The surface our nanobody covers belongs to a bacterial glyoxalase. It runs across a stretch of beta strands, takes in the side of a helix, and extends into loops rich in charged residues.

Here is the target: MIIGLGHVAYKVKDLDESLEFYCGKLGLKEAFRLNHENGELMLVYLKVVEGQFIELFPGGIDKGKDEDERIGFKHLCLHVDDIFATLEELKKRGLEIKGQPMMGADGNYQYWIEDPDGNRIELMQIMPGSLQDKAKEL

And here is the starting nanobody: QGQLVESGGGLVQPGGSLRLSCADAGDTDYPYRTAWYRQAPGKERELVARINTVGYLNYADFVKGRFTISRDNAKSTLYLQMNSLKPEDTAMYYCARTDLPNGDRRYWGQGTRVTVSA

This is the structural model for those sequences.
């Protein structure tokens, strides 16, 4: 049966910019790279926590399409330990941070950022007694 | 909803330049994207350039380094510097803001016309 989420993957327009964001800003660690047989880079794995990764593929193409309302993948959620301290650190690291974290209807703090390609990322602090916190007993 | 006002469009010869401005009187205290879109007659509206919620810039491939998006936060104004204009750039240009906390609600300006012809 399913035992967990393993990874998400993105095809990115500029790998160095994405690596600076995920590693330089968010603090993820590069785990490993894989190359095609001809020696060209195929992908990079970034460790989030034990057993969870973000996978990046270079060579993404932006066709100028409006993607906000399309059916498909909406966002990645990354858990944080202290959302207020996290936002202060991200601001120090050069992200433009506007406003404050919001309390969601599920009882957790959230804040929305984006990676360099415009992939939506929800930062979430799980609060004691929230709907997600209670749901972990299922 | 109609709080975005574009200006700076006009008639220009091929190879010329224009600077578009978008005043955002309804600016807000939460994360949002700002962008320029364009729509030529008979075509779908398409993204030209975007500043995402944390400051990264994205350009459509057809821009090819000719346009530069920027923002002056003190004035709540978005800009598009367009250089090396081609007849294919002829379109209505729209400013947009997308407020991520509001279910990706998008707000549009009325548009400004850019015409590139001899």
């Amino acid at each position: 049966m399913i035992i967990g989420l393993g990874h998400v993957a993105y095809k990115v327009k500029d790998l160095d910019e994405s690596l600076e964001f995920y590693c330089g800003k968010l603090g993820l660690k590069e785990a490993f790279r894989l190359n095609h047989e001809n020696g060209e880079l195929m992908l990079v794995y970034l460790k989030v926590v034990e057993g969870q990764f973000i996978e990046l593929f270079p060579g993404g193409i932006d066709k100028g399409k409006d993607e906000d309302e399309r059916i498909g993948f909406k966002h990645l959620c990354l858990h944080v330990d202290d959302i207020f301290a996290t936002l202060e650190e991200l601001k120090k690291r050069g992200l433009e941070i506007k406003g404050q974290p919001m309390m969601g209807a599920d009882g957790n703090y959230q804040y929305w950022i984006e990676d360099p390609d415009g992939n939506r990322i929800e930062l979430m602090q799980i609060m004691p007694g929230s709907l997600q916190d209670k749901a972990k007993e299922l | 909803q109609g709080q975005l006002v574009e200006s700076g469009g006009g008639l220009v010869q091929p190879g010329g330049s224009l600077r578009l401005s978008c005043a955002d009187a309804g600016d807000t205290d939460y994360p949002y994207r700002t962008a320029w879109y364009r729509q030529a007659p008979g075509k779908e509206r398409e993204l030209v350039a975007r500043i995402n919620t944390v400051g990264y810039l994205n350009y459509a491939d057809f821009v090819k380094g000719r346009f530069t998006i920027s923002r002056d936060n003190a004035k709540s104004t978005l800009y598009l510097q367009m250089n090396s204009l081609k007849p294919e750039d002829t379109a209505m240009y729209y400013c947009a803001r997308t407020d991520l906390p509001n279910g990706d609600r998008r707000y549009w300006g009325q548009g400004t016309r850019v015409t590139v012809s001899a």

We number each chain sequentially, without an antibody scheme. Every structure here is computed, and every effect on binding is judged from those models, with nothing measured. At each step we make one swap in the baseline, our best design so far.

We begin with V54N, in the binder's CDR2, and the result is predicted to bind far more tightly than the start. Valine rests against the target's L95 and I113 and shares a backbone hydrogen bond with E96. Asparagine keeps that packing and uses its side chain to hydrogen-bond to the backbones of E96 and E114. Neighboring contacts shift too, but the likely advantage is an amide that satisfies exposed target backbone. V54N joins the baseline.

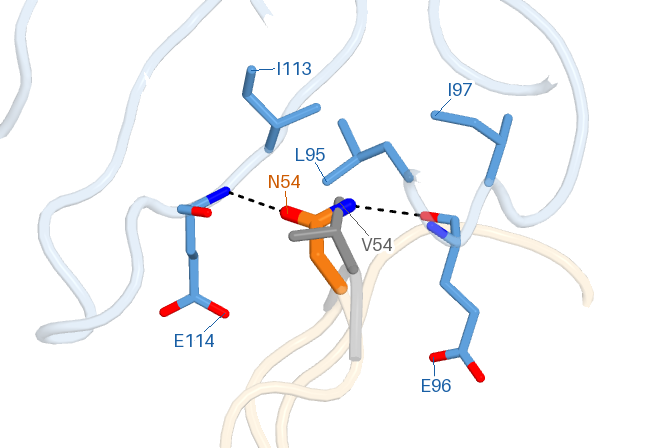
V54N, with the old side chain in gray, the new in orange, and target residues including L95, E96, I113 and E114 in blue. These views use one predicted model apiece and draw its polar contacts as dashes; only those that persist from model to model count as bonds in the text.

What happens to predicted binding with Y56H? It goes down. This CDR2 tyrosine lies against the target's helix residues E17 and F21 and the loop residue P116. Histidine keeps P116, even hydrogen-bonding to its backbone, but loses the helix. The smaller ring seems unable to span both.

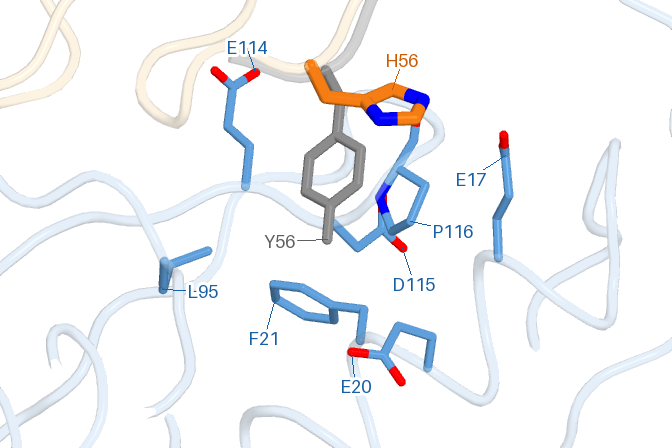
Y56H beside the target's E17, F21 and P116.

Introducing Y32R, in CDR1, is expected to lower binding. Tyrosine leans on the target's K98, whereas arginine finds no lasting partner. A ring is a good surface for lysine's long chain, and another positive charge probably turns away from it.

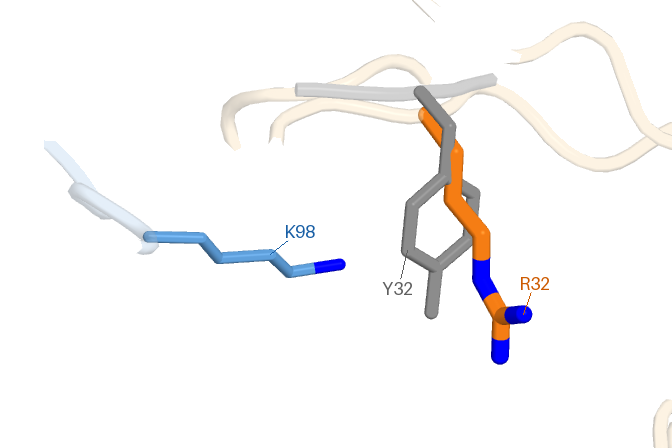
Y32R beside the target's K98.

Next comes N52P, in CDR2, and the modelled binder is far looser than the baseline. Asparagine touches the target's E114 and hydrogen-bonds to the backbone of D115. Proline still touches E114 but has no hydrogen bond to donate. That missing bond is a plausible cause, and proline may also strain the loop.

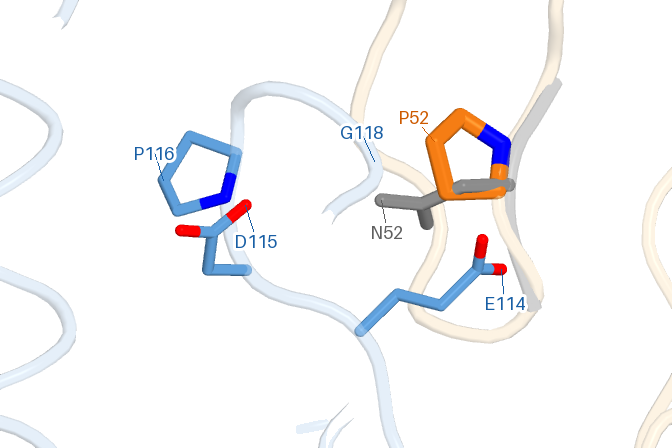
N52P with the target's E114, D115 and P116.

With R33K, in CDR1, predicted binding falls sharply. Arginine forms salt bridges with the target's D68 and E114 and hydrogen-bonds to the backbone of G118, despite sitting near the positive R120. Lysine keeps both bridges but loses G118. Charge alone is apparently not enough: arginine's broad guanidinium group can serve more partners at once.

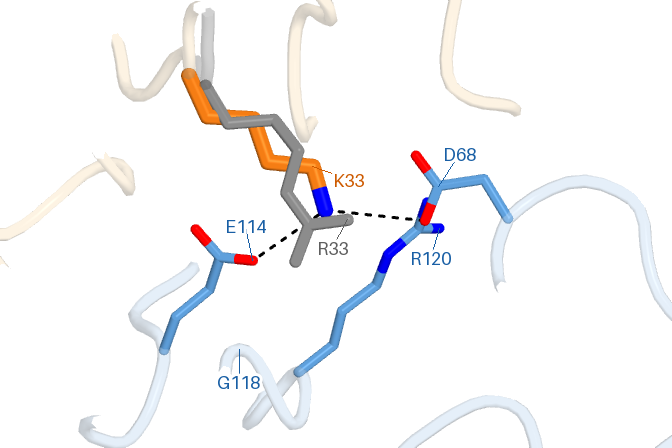
R33K among the target's D68, E114, G118 and R120.

Introducing Y56I is predicted to lower binding greatly. Where tyrosine covered the target's E17, F21 and P116, we now have no reliable placement of the binder, so we cannot read new contacts. A short, branched side chain may be a poor substitute for a flat ring.

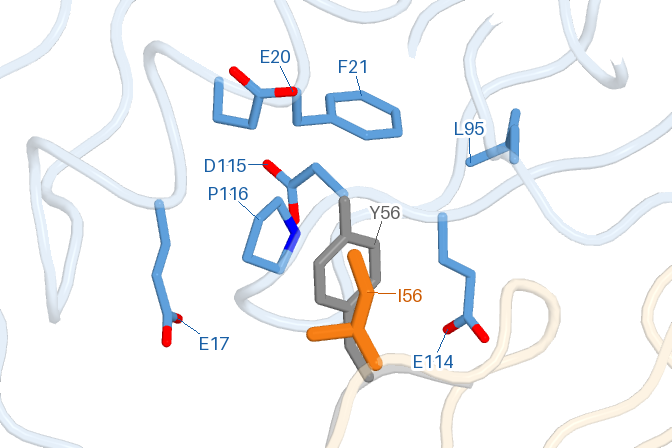
Y56I near the target's E17, F21 and P116.

Now we evaluate Y56L, and it gives a far weaker binder in the model. Again, the tyrosine's contacts give way to a complex too uncertain to interpret. Together with isoleucine, leucine suggests that being hydrophobic is not sufficient here.

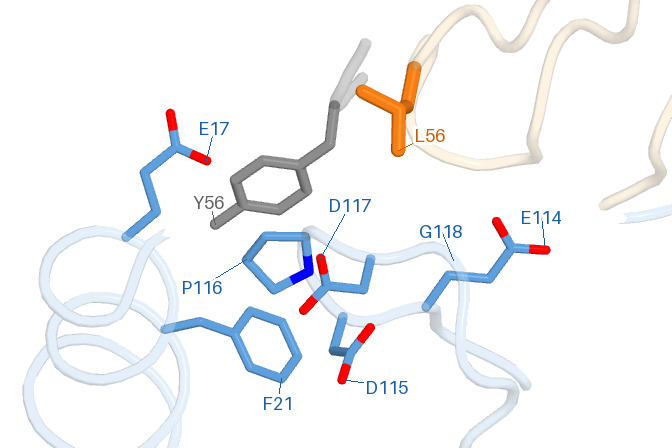
Y56L near the target's E17, F21 and P116.

What happens with N52K is that computed binding drops steeply. This variant has no trustworthy pose, so we can only infer why. Like proline, lysine removes the compact amide that reached the backbone of the target's D115, and it may be too long to do the same job.

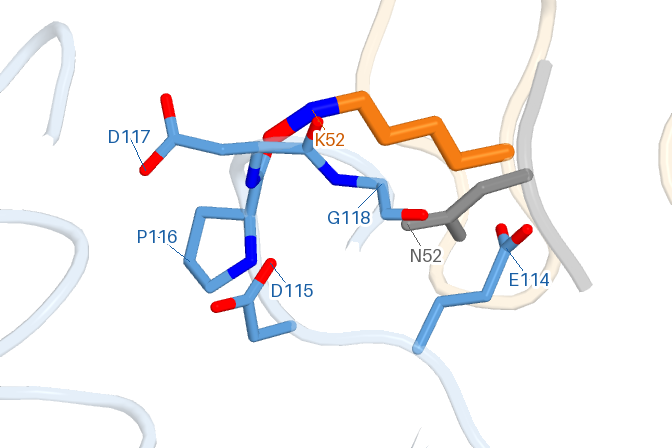
N52K beside the target's E114 through G118.

Putting T98L into CDR3 is expected to weaken binding a great deal. Threonine and leucine both only graze the target's D68 and R120. Elsewhere, CDR1 gains contacts with the target's K98 and M102, while the binder's D61 lets go of the target's D62. These contacts do not explain so large a loss.

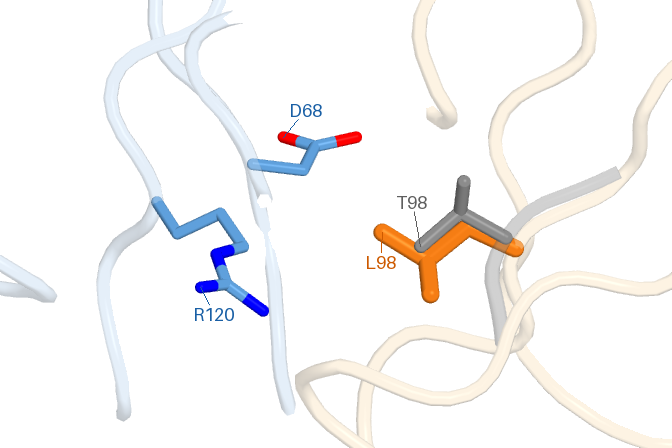
T98L with the target's D68 and R120.

This step tests T53Y, in CDR2, and the predicted grip is looser than the baseline's. Threonine sits against the target's I113 and E114. Tyrosine keeps those contacts, reaches W112 and adds hydrogen bonds to the strand's backbone. But the binder's P31 and L100 both lose W112, so the large ring may be displacing useful packing.

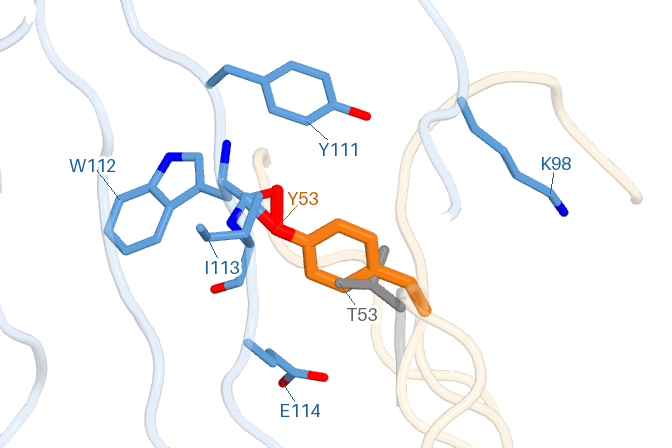
T53Y along the target's W112, I113 and E114.

And with R106S, in CDR3? Modelled binding declines. Arginine forms salt bridges with an acidic cluster on the target, D66, D68 and E69, while serine only brushes D68. The cluster appears to reward a long, positive side chain.

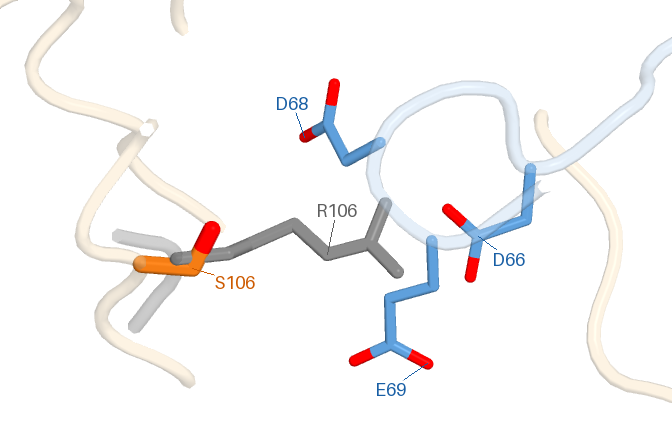
R106S facing the target's D66, D68 and E69.

Introducing Y56F is predicted to reduce binding. Phenylalanine retains the target's E17, F21 and P116 and adds D115, so lost packing is not the explanation. The tyrosine hydroxyl seems to matter, although we see no specific partner for it. Notice that both aromatic replacements here cost less than the aliphatic ones.

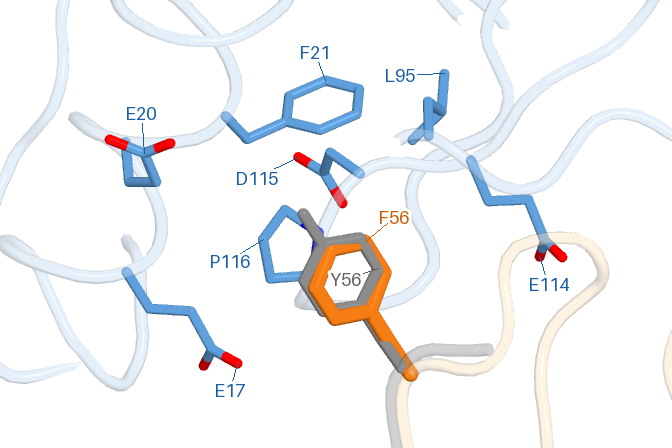
Y56F with the target's E17, F21, D115 and P116.

We turn to R50E, in CDR2, and get a far looser predicted binder. Arginine hydrogen-bonds to the backbone of the target's D117, and with glutamate the model cannot settle on a complex. Glutamate cannot donate that bond, and its charge is probably unwelcome beside an aspartate.

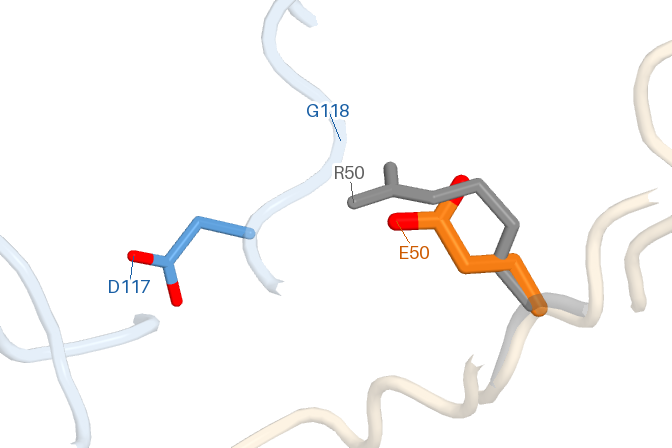
R50E, with the variant laid onto the earlier design's pose, near the target's D117 and G118.

What R33D does to computed binding is send it far down. No dependable pose emerges. We have put a short acid where arginine bridged the target's D68 and E114, so attraction presumably becomes repulsion, with nothing left to bond to G118.

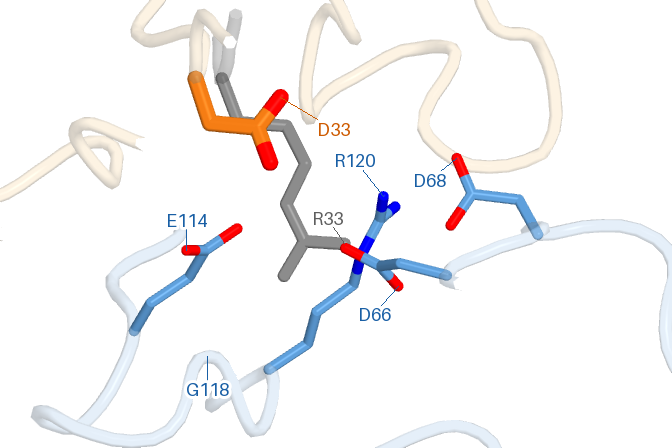
R33D among the target's D68, E114, G118 and R120.

Introducing G103I, in CDR3, is expected to raise binding. Glycine makes no stable contact, whereas isoleucine settles against the target's D68 and R120. The binder's L100 also gains a backbone hydrogen bond to R120, although the binder's D104 gives up its salt bridges to the target's K74 and R120. Even charged residues offer carbon surfaces to cover, and the closer fit seems to outweigh those bridges. We carry G103I forward alongside V54N.

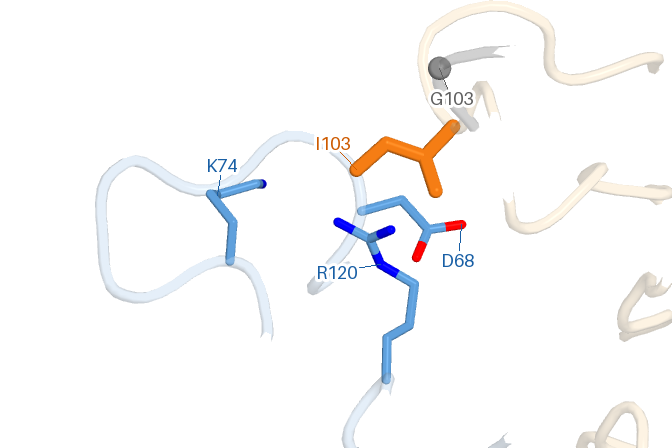
G103I, with the old binder laid onto the new pose, beside the target's D68, K74 and R120.

On that baseline we evaluate R50L, and the binder is predicted to hold far less tightly. Leucine loses the bond to the backbone of the target's D117 and finds nothing in return. Packing elsewhere on the target's W112 and I113 slips too. Since a neutral replacement suffers as well as an acidic one, arginine's own contribution probably matters.

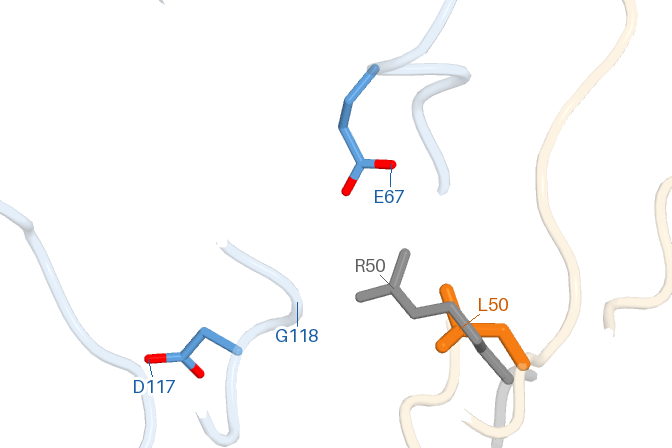
R50L near the target's E67, D117 and G118.

What happens with G26D, in CDR1, is that predicted binding stays about where it was. Neither glycine nor aspartate keeps in contact with the target, which likely explains the indifference. We leave the baseline as it is.

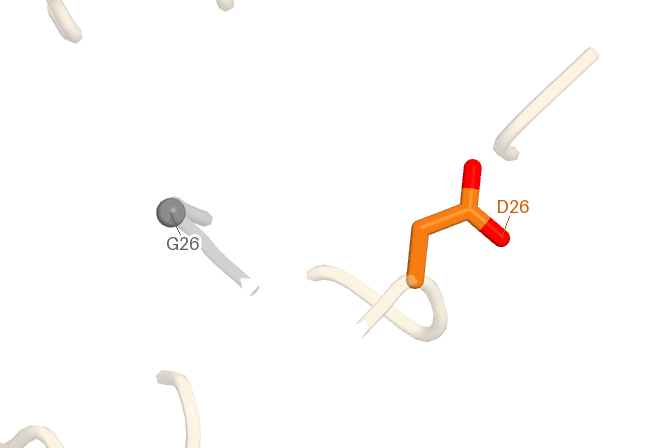
G26D, with the old binder laid onto the new pose and no target residue close enough to draw.

Our best design, then, is V54N+G103I. It is predicted to bind far better than the start, with moderate confidence in the modelled interface.

Here is its sequence: QGQLVESGGGLVQPGGSLRLSCADAGDTDYPYRTAWYRQAPGKERELVARINTNGYLNYADFVKGRFTISRDNAKSTLYLQMNSLKPEDTAMYYCARTDLPNIDRRYWGQGTRVTVSA

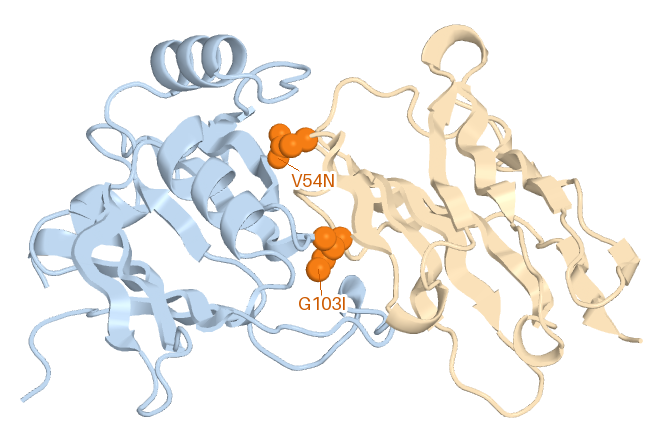
The whole final complex, with the target in pale blue, the binder in pale orange and the V54N+G103I side chains as orange spheres.

So what does this target want from a binder? The predictions favor a CDR2 that hydrogen-bonds to target backbone, with asparagines at binder positions 52 and 54 and arginine at 50. They favor tyrosine at binder position 56, spanning the target's helix and P116, and the compact threonine over tyrosine at 53. In the binder's other loops, they favor tyrosine at 32, arginines at 33 and 106 to meet the target's acids, and isoleucine at 103 to cover the target's D68 and R120.

On the binder, the predictions argue against acids at 33 or 50, aliphatic side chains at 56, and leucine at 50 or 98. They also caution us about swaps that look conservative: lysine for arginine at 33 and phenylalanine for tyrosine at 56 keep most of their contacts and still lose predicted binding.